# Nanobody substitutions against a DUF2087 domain-containing protein

Target, a DUF2087 domain-containing protein from Streptomycetaceae: MSAAPDTLPARTPSSASRTHSVEALFSRGRLVAIPRRPARREQLLTHLADTLFERERAYTESEVNEALRTVHEDCSALRRYLVVAGLMVRTRDGASYRRGR

Starting nanobody, numbered sequentially along the chain: QVQLQESGGGLVQPGGSLRLSCAASGFLFSKGPMSWVRQAPEKGLEWVSTIFGSGISTYYKDSVKGRFTVSRDNAKNTLYLQMNSLKPEDAAQYYCARGGFPDDSRGFIGGDLRGQGTQVTVSS

Backbone model:
Amino acid sequence: MSAAPDTLPARTPSSASRTHSVEALFSRGRLVAIPRRPARREQLLTHLADTLFERERAYTESEVNEALRTVHEDCSALRRYLVVAGLMVRTRDGASYRRGR
Amino acid sequence: QVQLQESGGGLVQPGGSLRLSCAASGFLFSKGPMSWVRQAPEKGLEWVSTIFGSGISTYYKDSVKGRFTVSRDNAKNTLYLQMNSLKPEDAAQYYCARGGFPDDSRGFIGGDLRGQGTQVTVSS
């Protein structure tokens, strides 16, 4: 079954692997810290891109920050990581963001 | 300032219907995902549904698929949840949230809840 429109995509494996899932990075609904380990951080960033931003839609920096702020107060760090990872692509003038890969 | 105000709850019998509303202000409503979450007494928050900014992509907890429909009216900055075929296990305080997503064990993580919620009671 593909990721149906009535369920959010999930990248984390089964409950047997729960300690390595994205949800382990959250406490009381908020991201505790941005992981230092690159593999863990990539897992988080992919999940955030998939759950916060639609493909084929443009966002201003303020709109990107507003979405990321629902997850973590340091939205600028997450935004930079999303761009570096290619999960978000920004225009050369910085006026617009869109989903990348 | 961000405001979310839920309404439309009430008392219904099993099999009944309710339509919840969430009035939003103070943020760019049409661009961000919105979620419905619920909380029964002495339980954690449980994810119910999410709808993306465009209103096209919708997602539901398995136990409500086919009974609940999430929608949004971006011109009115309002989020809706149509609840049909209500069951006693659906009784809860319902909240809307900016963003958010399900987890395997906690039901709902992320997201920004601001409202007081609206009570849905299902009784025989």

All structures and outcomes here were predicted computationally, and binding was never measured.

1. L28T changed a CDR1 leucine that lay against target E63 and hydrogen-bonded to target E66 through its backbone. Predicted affinity increased, and the substitution was kept. Threonine retained both contacts and added a side-chain hydrogen bond to E66, although binder R98 lost its salt bridge to that glutamate. A hydroxyl probably suited this acidic stretch of helix better than a hydrocarbon did.

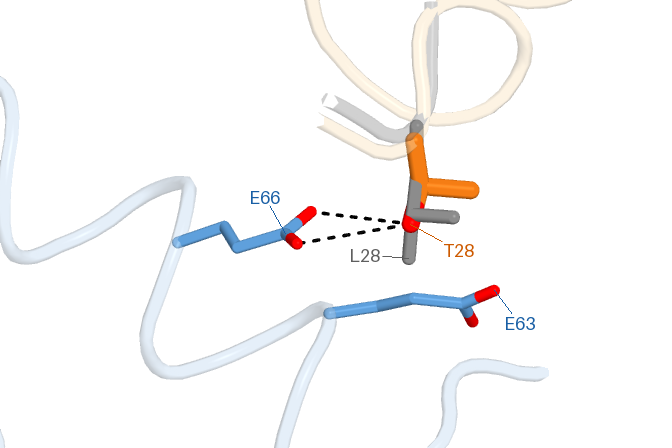
L28T beside target E63 and E66, with the old side chain gray, the new one orange and target residues blue. Dashes in these pictures mark polar contacts in a single prediction; the description keeps to bonds found in a majority of the models.

2. F52Y+R98K altered a CDR2 phenylalanine resting on target T51 and E54 and a CDR3 arginine touching target T70. Computed binding went down sharply from the best design so far. The nanobody could not be placed reliably, so neither the added hydroxyl nor the shorter basic side chain could be singled out.

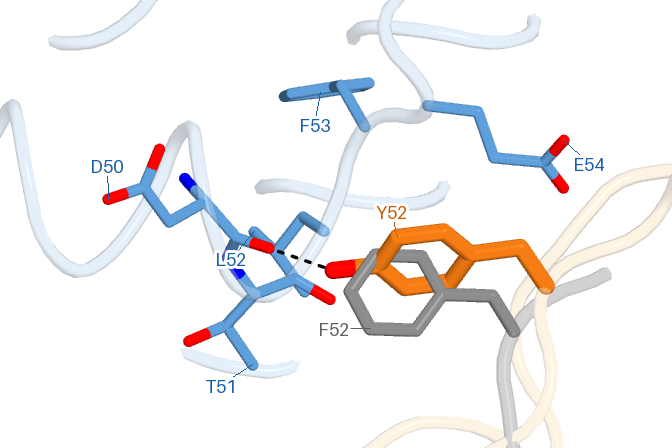
F52Y with target residues D50 through E54.

3. S30Y+S54T replaced two serines. Binder S30 in CDR1 made a backbone hydrogen bond to target R57, while binder S54 in CDR2 touched R57 and bonded to target E54 through both backbone and hydroxyl. Predicted affinity was much lower, and no dependable pose emerged. Extra bulk at either position may have crowded this target loop.

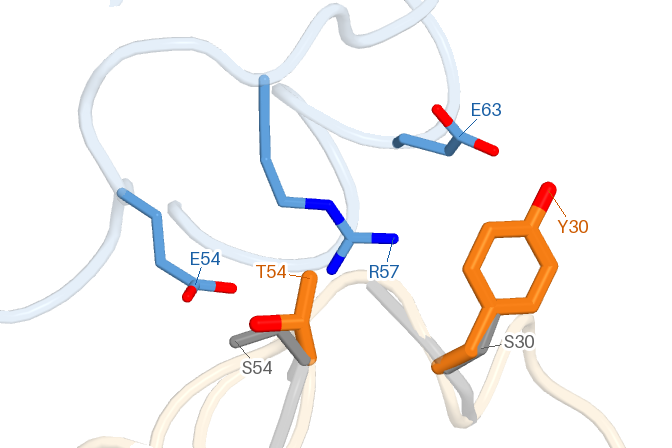
S30Y+S54T laid onto the earlier pose, near target E54, R57 and E63.

4. Y59V shortened a CDR2 tyrosine that leaned on target L8. The modelled interface deteriorated severely, leaving the binding mode uncertain. Valine may have been too short to reach the leucine, though that contact alone hardly explained so large an effect.

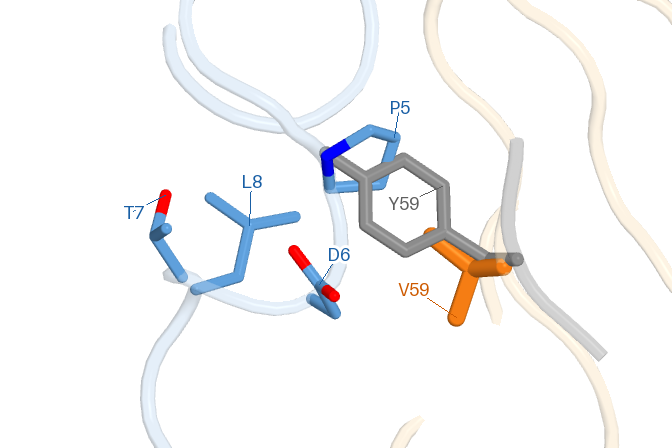
Y59V with target P5, D6, T7 and L8.

5. P102F+G110H changed two CDR3 residues, a proline touching target L8 and a glycine whose backbone bonded to that of target G29. Computed binding went up, and both substitutions were carried forward alongside L28T. In a shifted pose, binder F102 met target H47, while binder H110 hydrogen-bonded to H47 and nestled among target F26, G29, L52 and V71. Binder G111 took over the bond to G29, while binder F101 lost contact with F26, and binder D103 and D104 with target E23. The new rings plausibly covered a largely hydrophobic patch more fully, but their contributions were not separated.

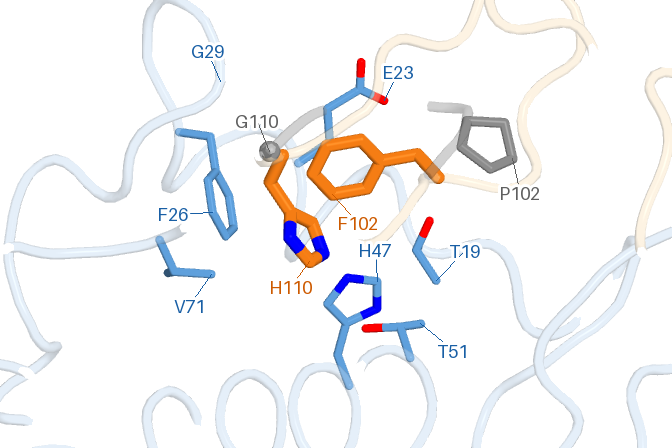
P102F+G110H with target residues including F26, G29, H47 and V71.

6. G100P replaced a CDR3 glycine that only grazed target T51 and L52. It was predicted to diminish binding greatly. Proline made fuller contact with both residues, but the pose moved. Its ring restricts the backbone and removes an amide hydrogen, so the loop may have lost a shape that mattered more than the added packing.

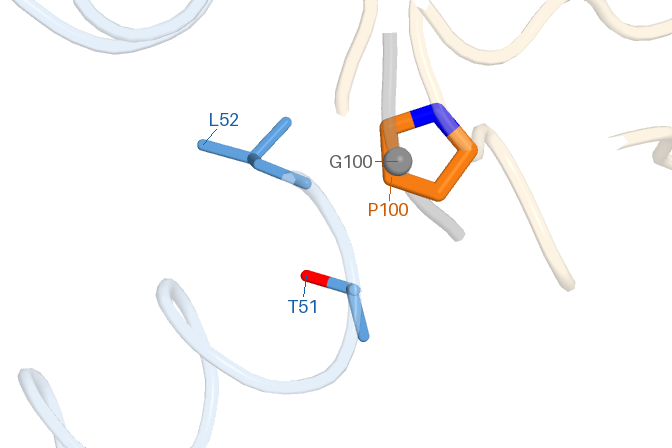
G100P next to target T51 and L52.

7. F52W+F108Y enlarged two binder phenylalanines, the first lying on target T51 and E54 and the second, in CDR3, brushing target E23. Predicted affinity decreased steeply, and the complex had no trustworthy arrangement. Tryptophan may have been too large for its site, although an effect of the tyrosine could not be excluded.

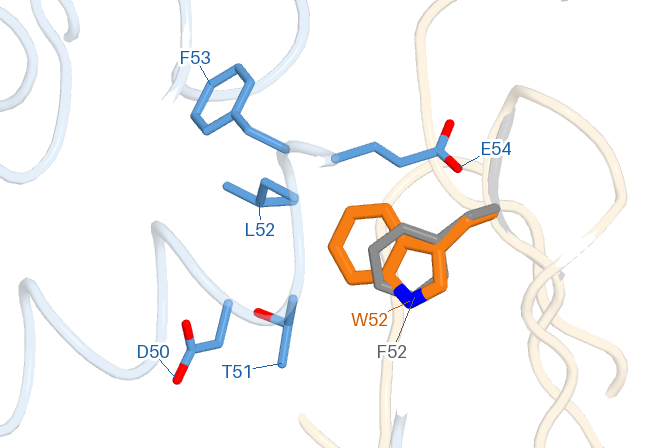
F52W laid onto the earlier pose, beside target D50 through E54.

8. S54G+F101W removed the serine hydroxyl bonded to target E54 and enlarged a CDR3 ring in light contact with target H47 and T51. Computed binding fell far below that of the best design so far. With no reliable pose, the lost hydrogen bond, a looser CDR2 and the bulk of tryptophan all remained possible causes.

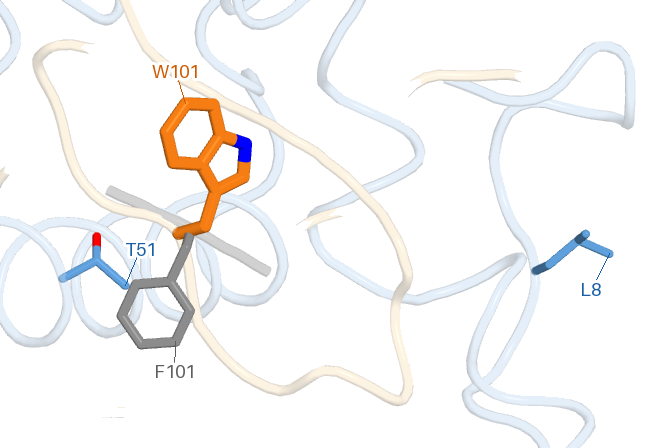
F101W with target L8 and T51.

9. S54W+D112H exchanged the same E54-bonded serine and a CDR3 aspartate that formed a salt bridge with target R30. The mutant had much lower predicted affinity, and its contacts could not be assigned. Each substitution removed a polar partner for a charged target residue, and either loss could have been costly.

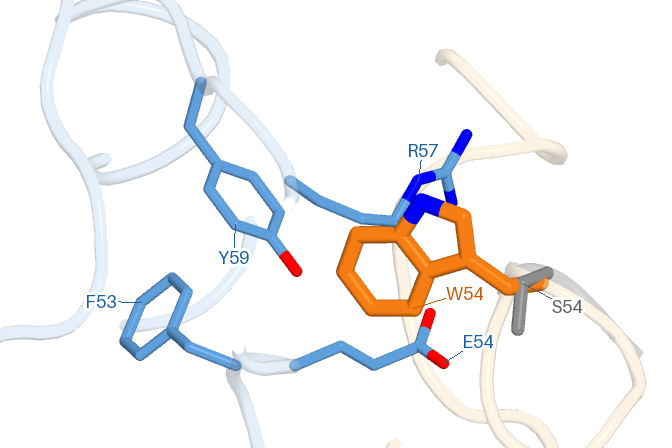
S54W laid onto the earlier pose, near target F53, E54, R57 and Y59.

10. K31I+S54W paired that tryptophan with a change in CDR1. Binder K31 had lain along target R57, Y59 and E63, forming a salt bridge with E63 and a hydrogen bond to the backbone of target A58. The modelled interface deteriorated greatly, with no settled placement. Isoleucine removed a positive charge near R57 but could make neither polar bond. Its own cost was unclear, since S54W was also present in mutant 9.

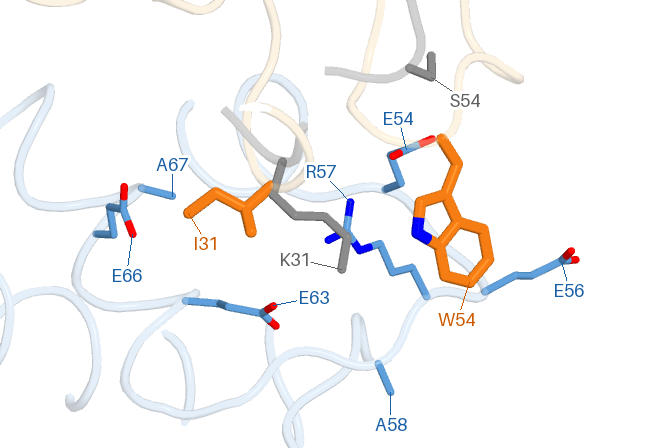
K31I+S54W with target residues including E54, R57, A58 and E63.

11. Y59F+G100D changed binder Y59, which by now had no consistent target contact, and the glycine skimming target T51 and L52. A large decrease in predicted affinity followed, without a credible pose. Aspartate may have fitted poorly beside the leucine or, like proline, altered the loop's shape, but the tyrosine hydroxyl was lost at the same time.

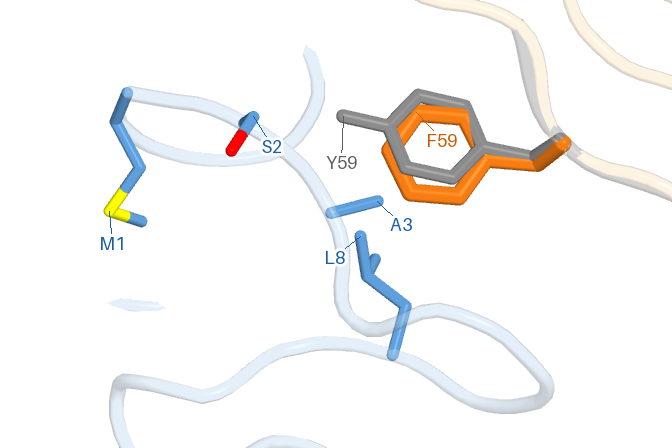
Y59F laid onto the earlier pose, with target M1, S2, A3 and L8.

12. F52S+S54I replaced the CDR2 ring on target T51 and E54 together with the serine bonded to E54. The pair was predicted to diminish binding drastically, and the nanobody's position became uncertain. Losing the aromatic surface, offering the glutamate a hydrocarbon in place of a hydroxyl, or both, probably accounted for this.

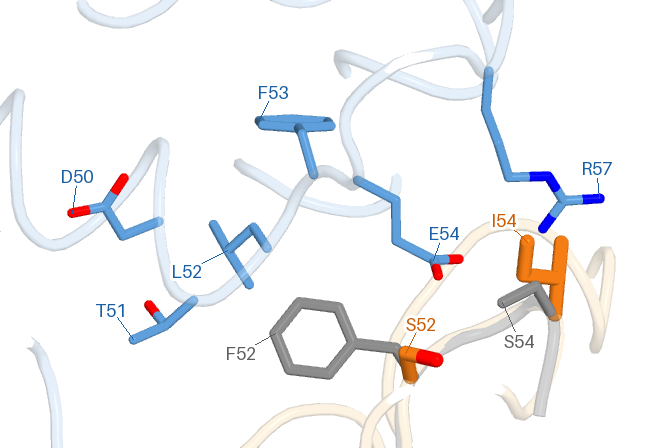
F52S+S54I laid onto the earlier pose, beside target D50 through E54 and R57.

13. F52S+H110M removed the same ring along with the histidine that bonded to target H47 amid target F26, G29, L52 and V71. Computed binding went down heavily, and no clear pose was found. Methionine is hydrophobic but could not reproduce the histidine's flat shape or hydrogen bonding. F52S, shared with mutant 12, might also have been enough by itself.

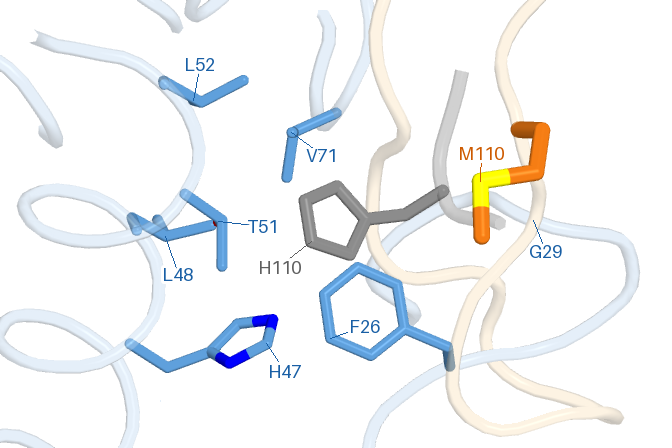
H110M laid onto the earlier pose, among target residues including F26, H47, L52 and V71.

14. T28H+R98Q changed the threonine that touched target E63 and bonded to target E66, and the arginine against target T70. Predicted affinity was higher, making this the best design so far. Binder H28 preserved the threonine's contacts and also packed against E66, as did binder F27. Binder Q98 stayed on T70, and binder G111 gained a bond to the T70 backbone. Broader coverage of E66 or the extra backbone bond could have explained the gain.

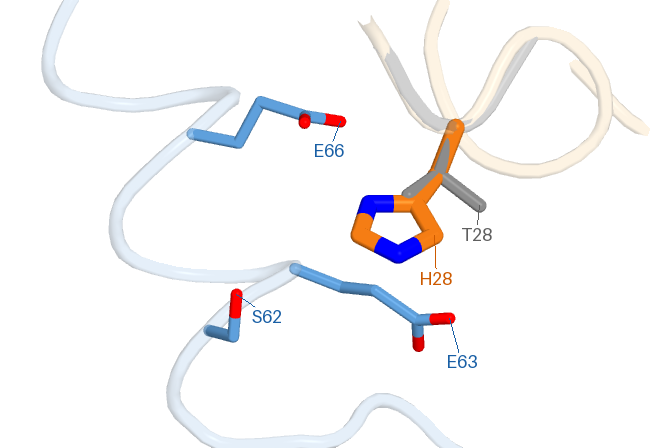
T28H beside target S62, E63 and E66.

15. Q98R restored arginine in place of the glutamine touching target T70. Computed binding was essentially unchanged, and Q98 was retained. Arginine also rested on T70, while the bond from binder G111 to T70 disappeared. That bond therefore seemed to matter little, and the gain in mutant 14 most likely came from T28H.

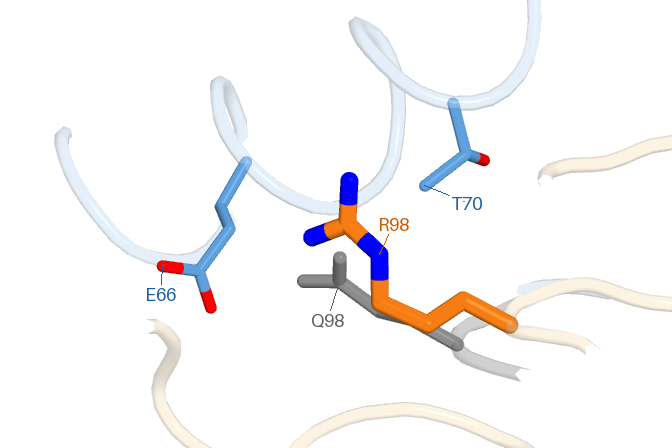
Q98R with target E66 and T70.

16. K31E+F101H reversed the charge of the lysine bonded to target E63 and A58 and replaced the ring lightly touching target H47 and T51. Predicted affinity decreased dramatically, leaving no interpretable contacts. Repulsion between the new glutamate and E63 was a plausible cause, though F101H was not tested alone.

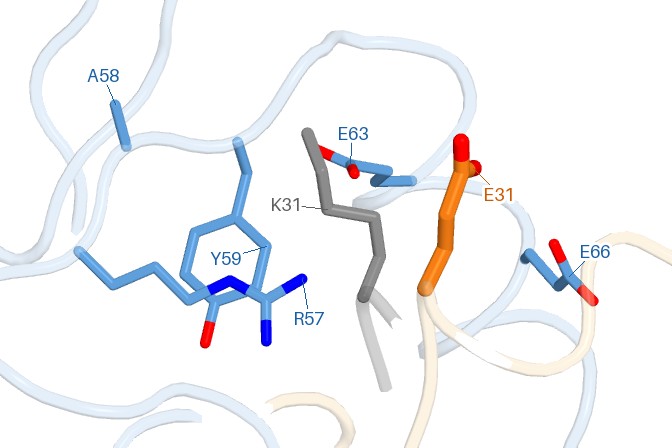
K31E with target R57, A58, Y59, E63 and E66.

17. S54H+H110A enlarged the serine bonded to target E54 and truncated the histidine lying on target F26, H47 and V71. The modelled interface deteriorated badly and had no well-defined geometry. Alanine could neither fill the histidine's space nor bond to H47 through its side chain, and a ring at position 54 may have crowded the target loop.

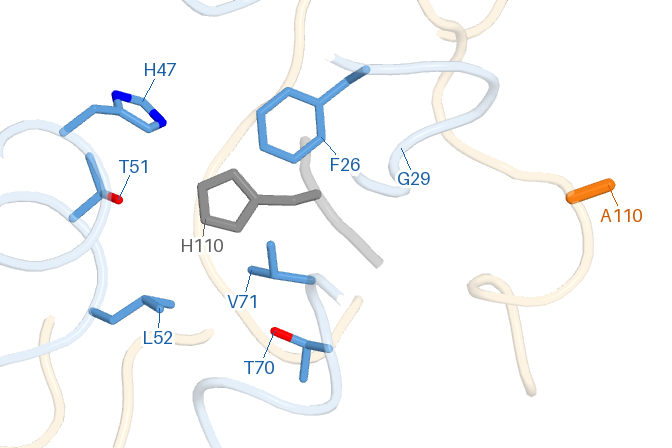
H110A laid onto the earlier pose, among target residues including F26, H47 and V71.

18. G111L added a side chain to the CDR3 glycine whose backbone bonded to those of target G29 and T70. Computed binding dropped a long way. The pose shifted and leucine made no lasting target contact, although binder H110 now touched G29. Glycine's small size or flexibility probably allowed the backbones to approach closely.

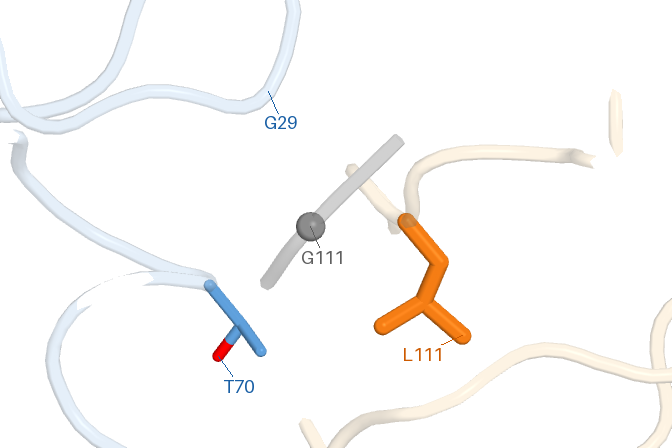
G111L with target G29 and T70.

The best design overall was mutant 14, which carried L28H+R98Q+P102F+G110H relative to the start. Its predicted affinity was far higher than the starting nanobody's, and its interface was modelled with moderate confidence.

Final sequence: QVQLQESGGGLVQPGGSLRLSCAASGFHFSKGPMSWVRQAPEKGLEWVSTIFGSGISTYYKDSVKGRFTVSRDNAKNTLYLQMNSLKPEDAAQYYCAQGGFFDDSRGFIHGDLRGQGTQVTVSS

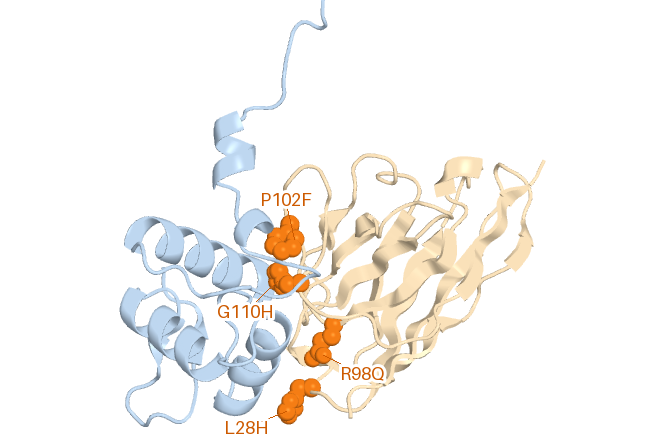
The final complex, with the target pale blue, the binder pale orange and side chains that differ from the start as orange spheres.

In CDR1, the predictions favored a hydrogen-bonding side chain at binder position 28 against target E63 and E66, with histidine ahead of threonine and threonine ahead of leucine. In CDR3, they favored the ring pair F102 and H110 around target F26 and H47, with glycines at 100 and 111. Position 98 accepted glutamine or arginine. The best model also kept binder K31 paired with target E63, binder F52 on target T51, F53 and E54, and the small hydroxyl of binder S54 bonded to E54, although these three were only ever changed in double mutants.

The predictions most directly disfavored proline at binder position 100, leucine at 111 and valine at 59. Less directly, they argued against removing the positive charge at 31, resizing the side chains at 52 and 54, or giving up the histidine at 110.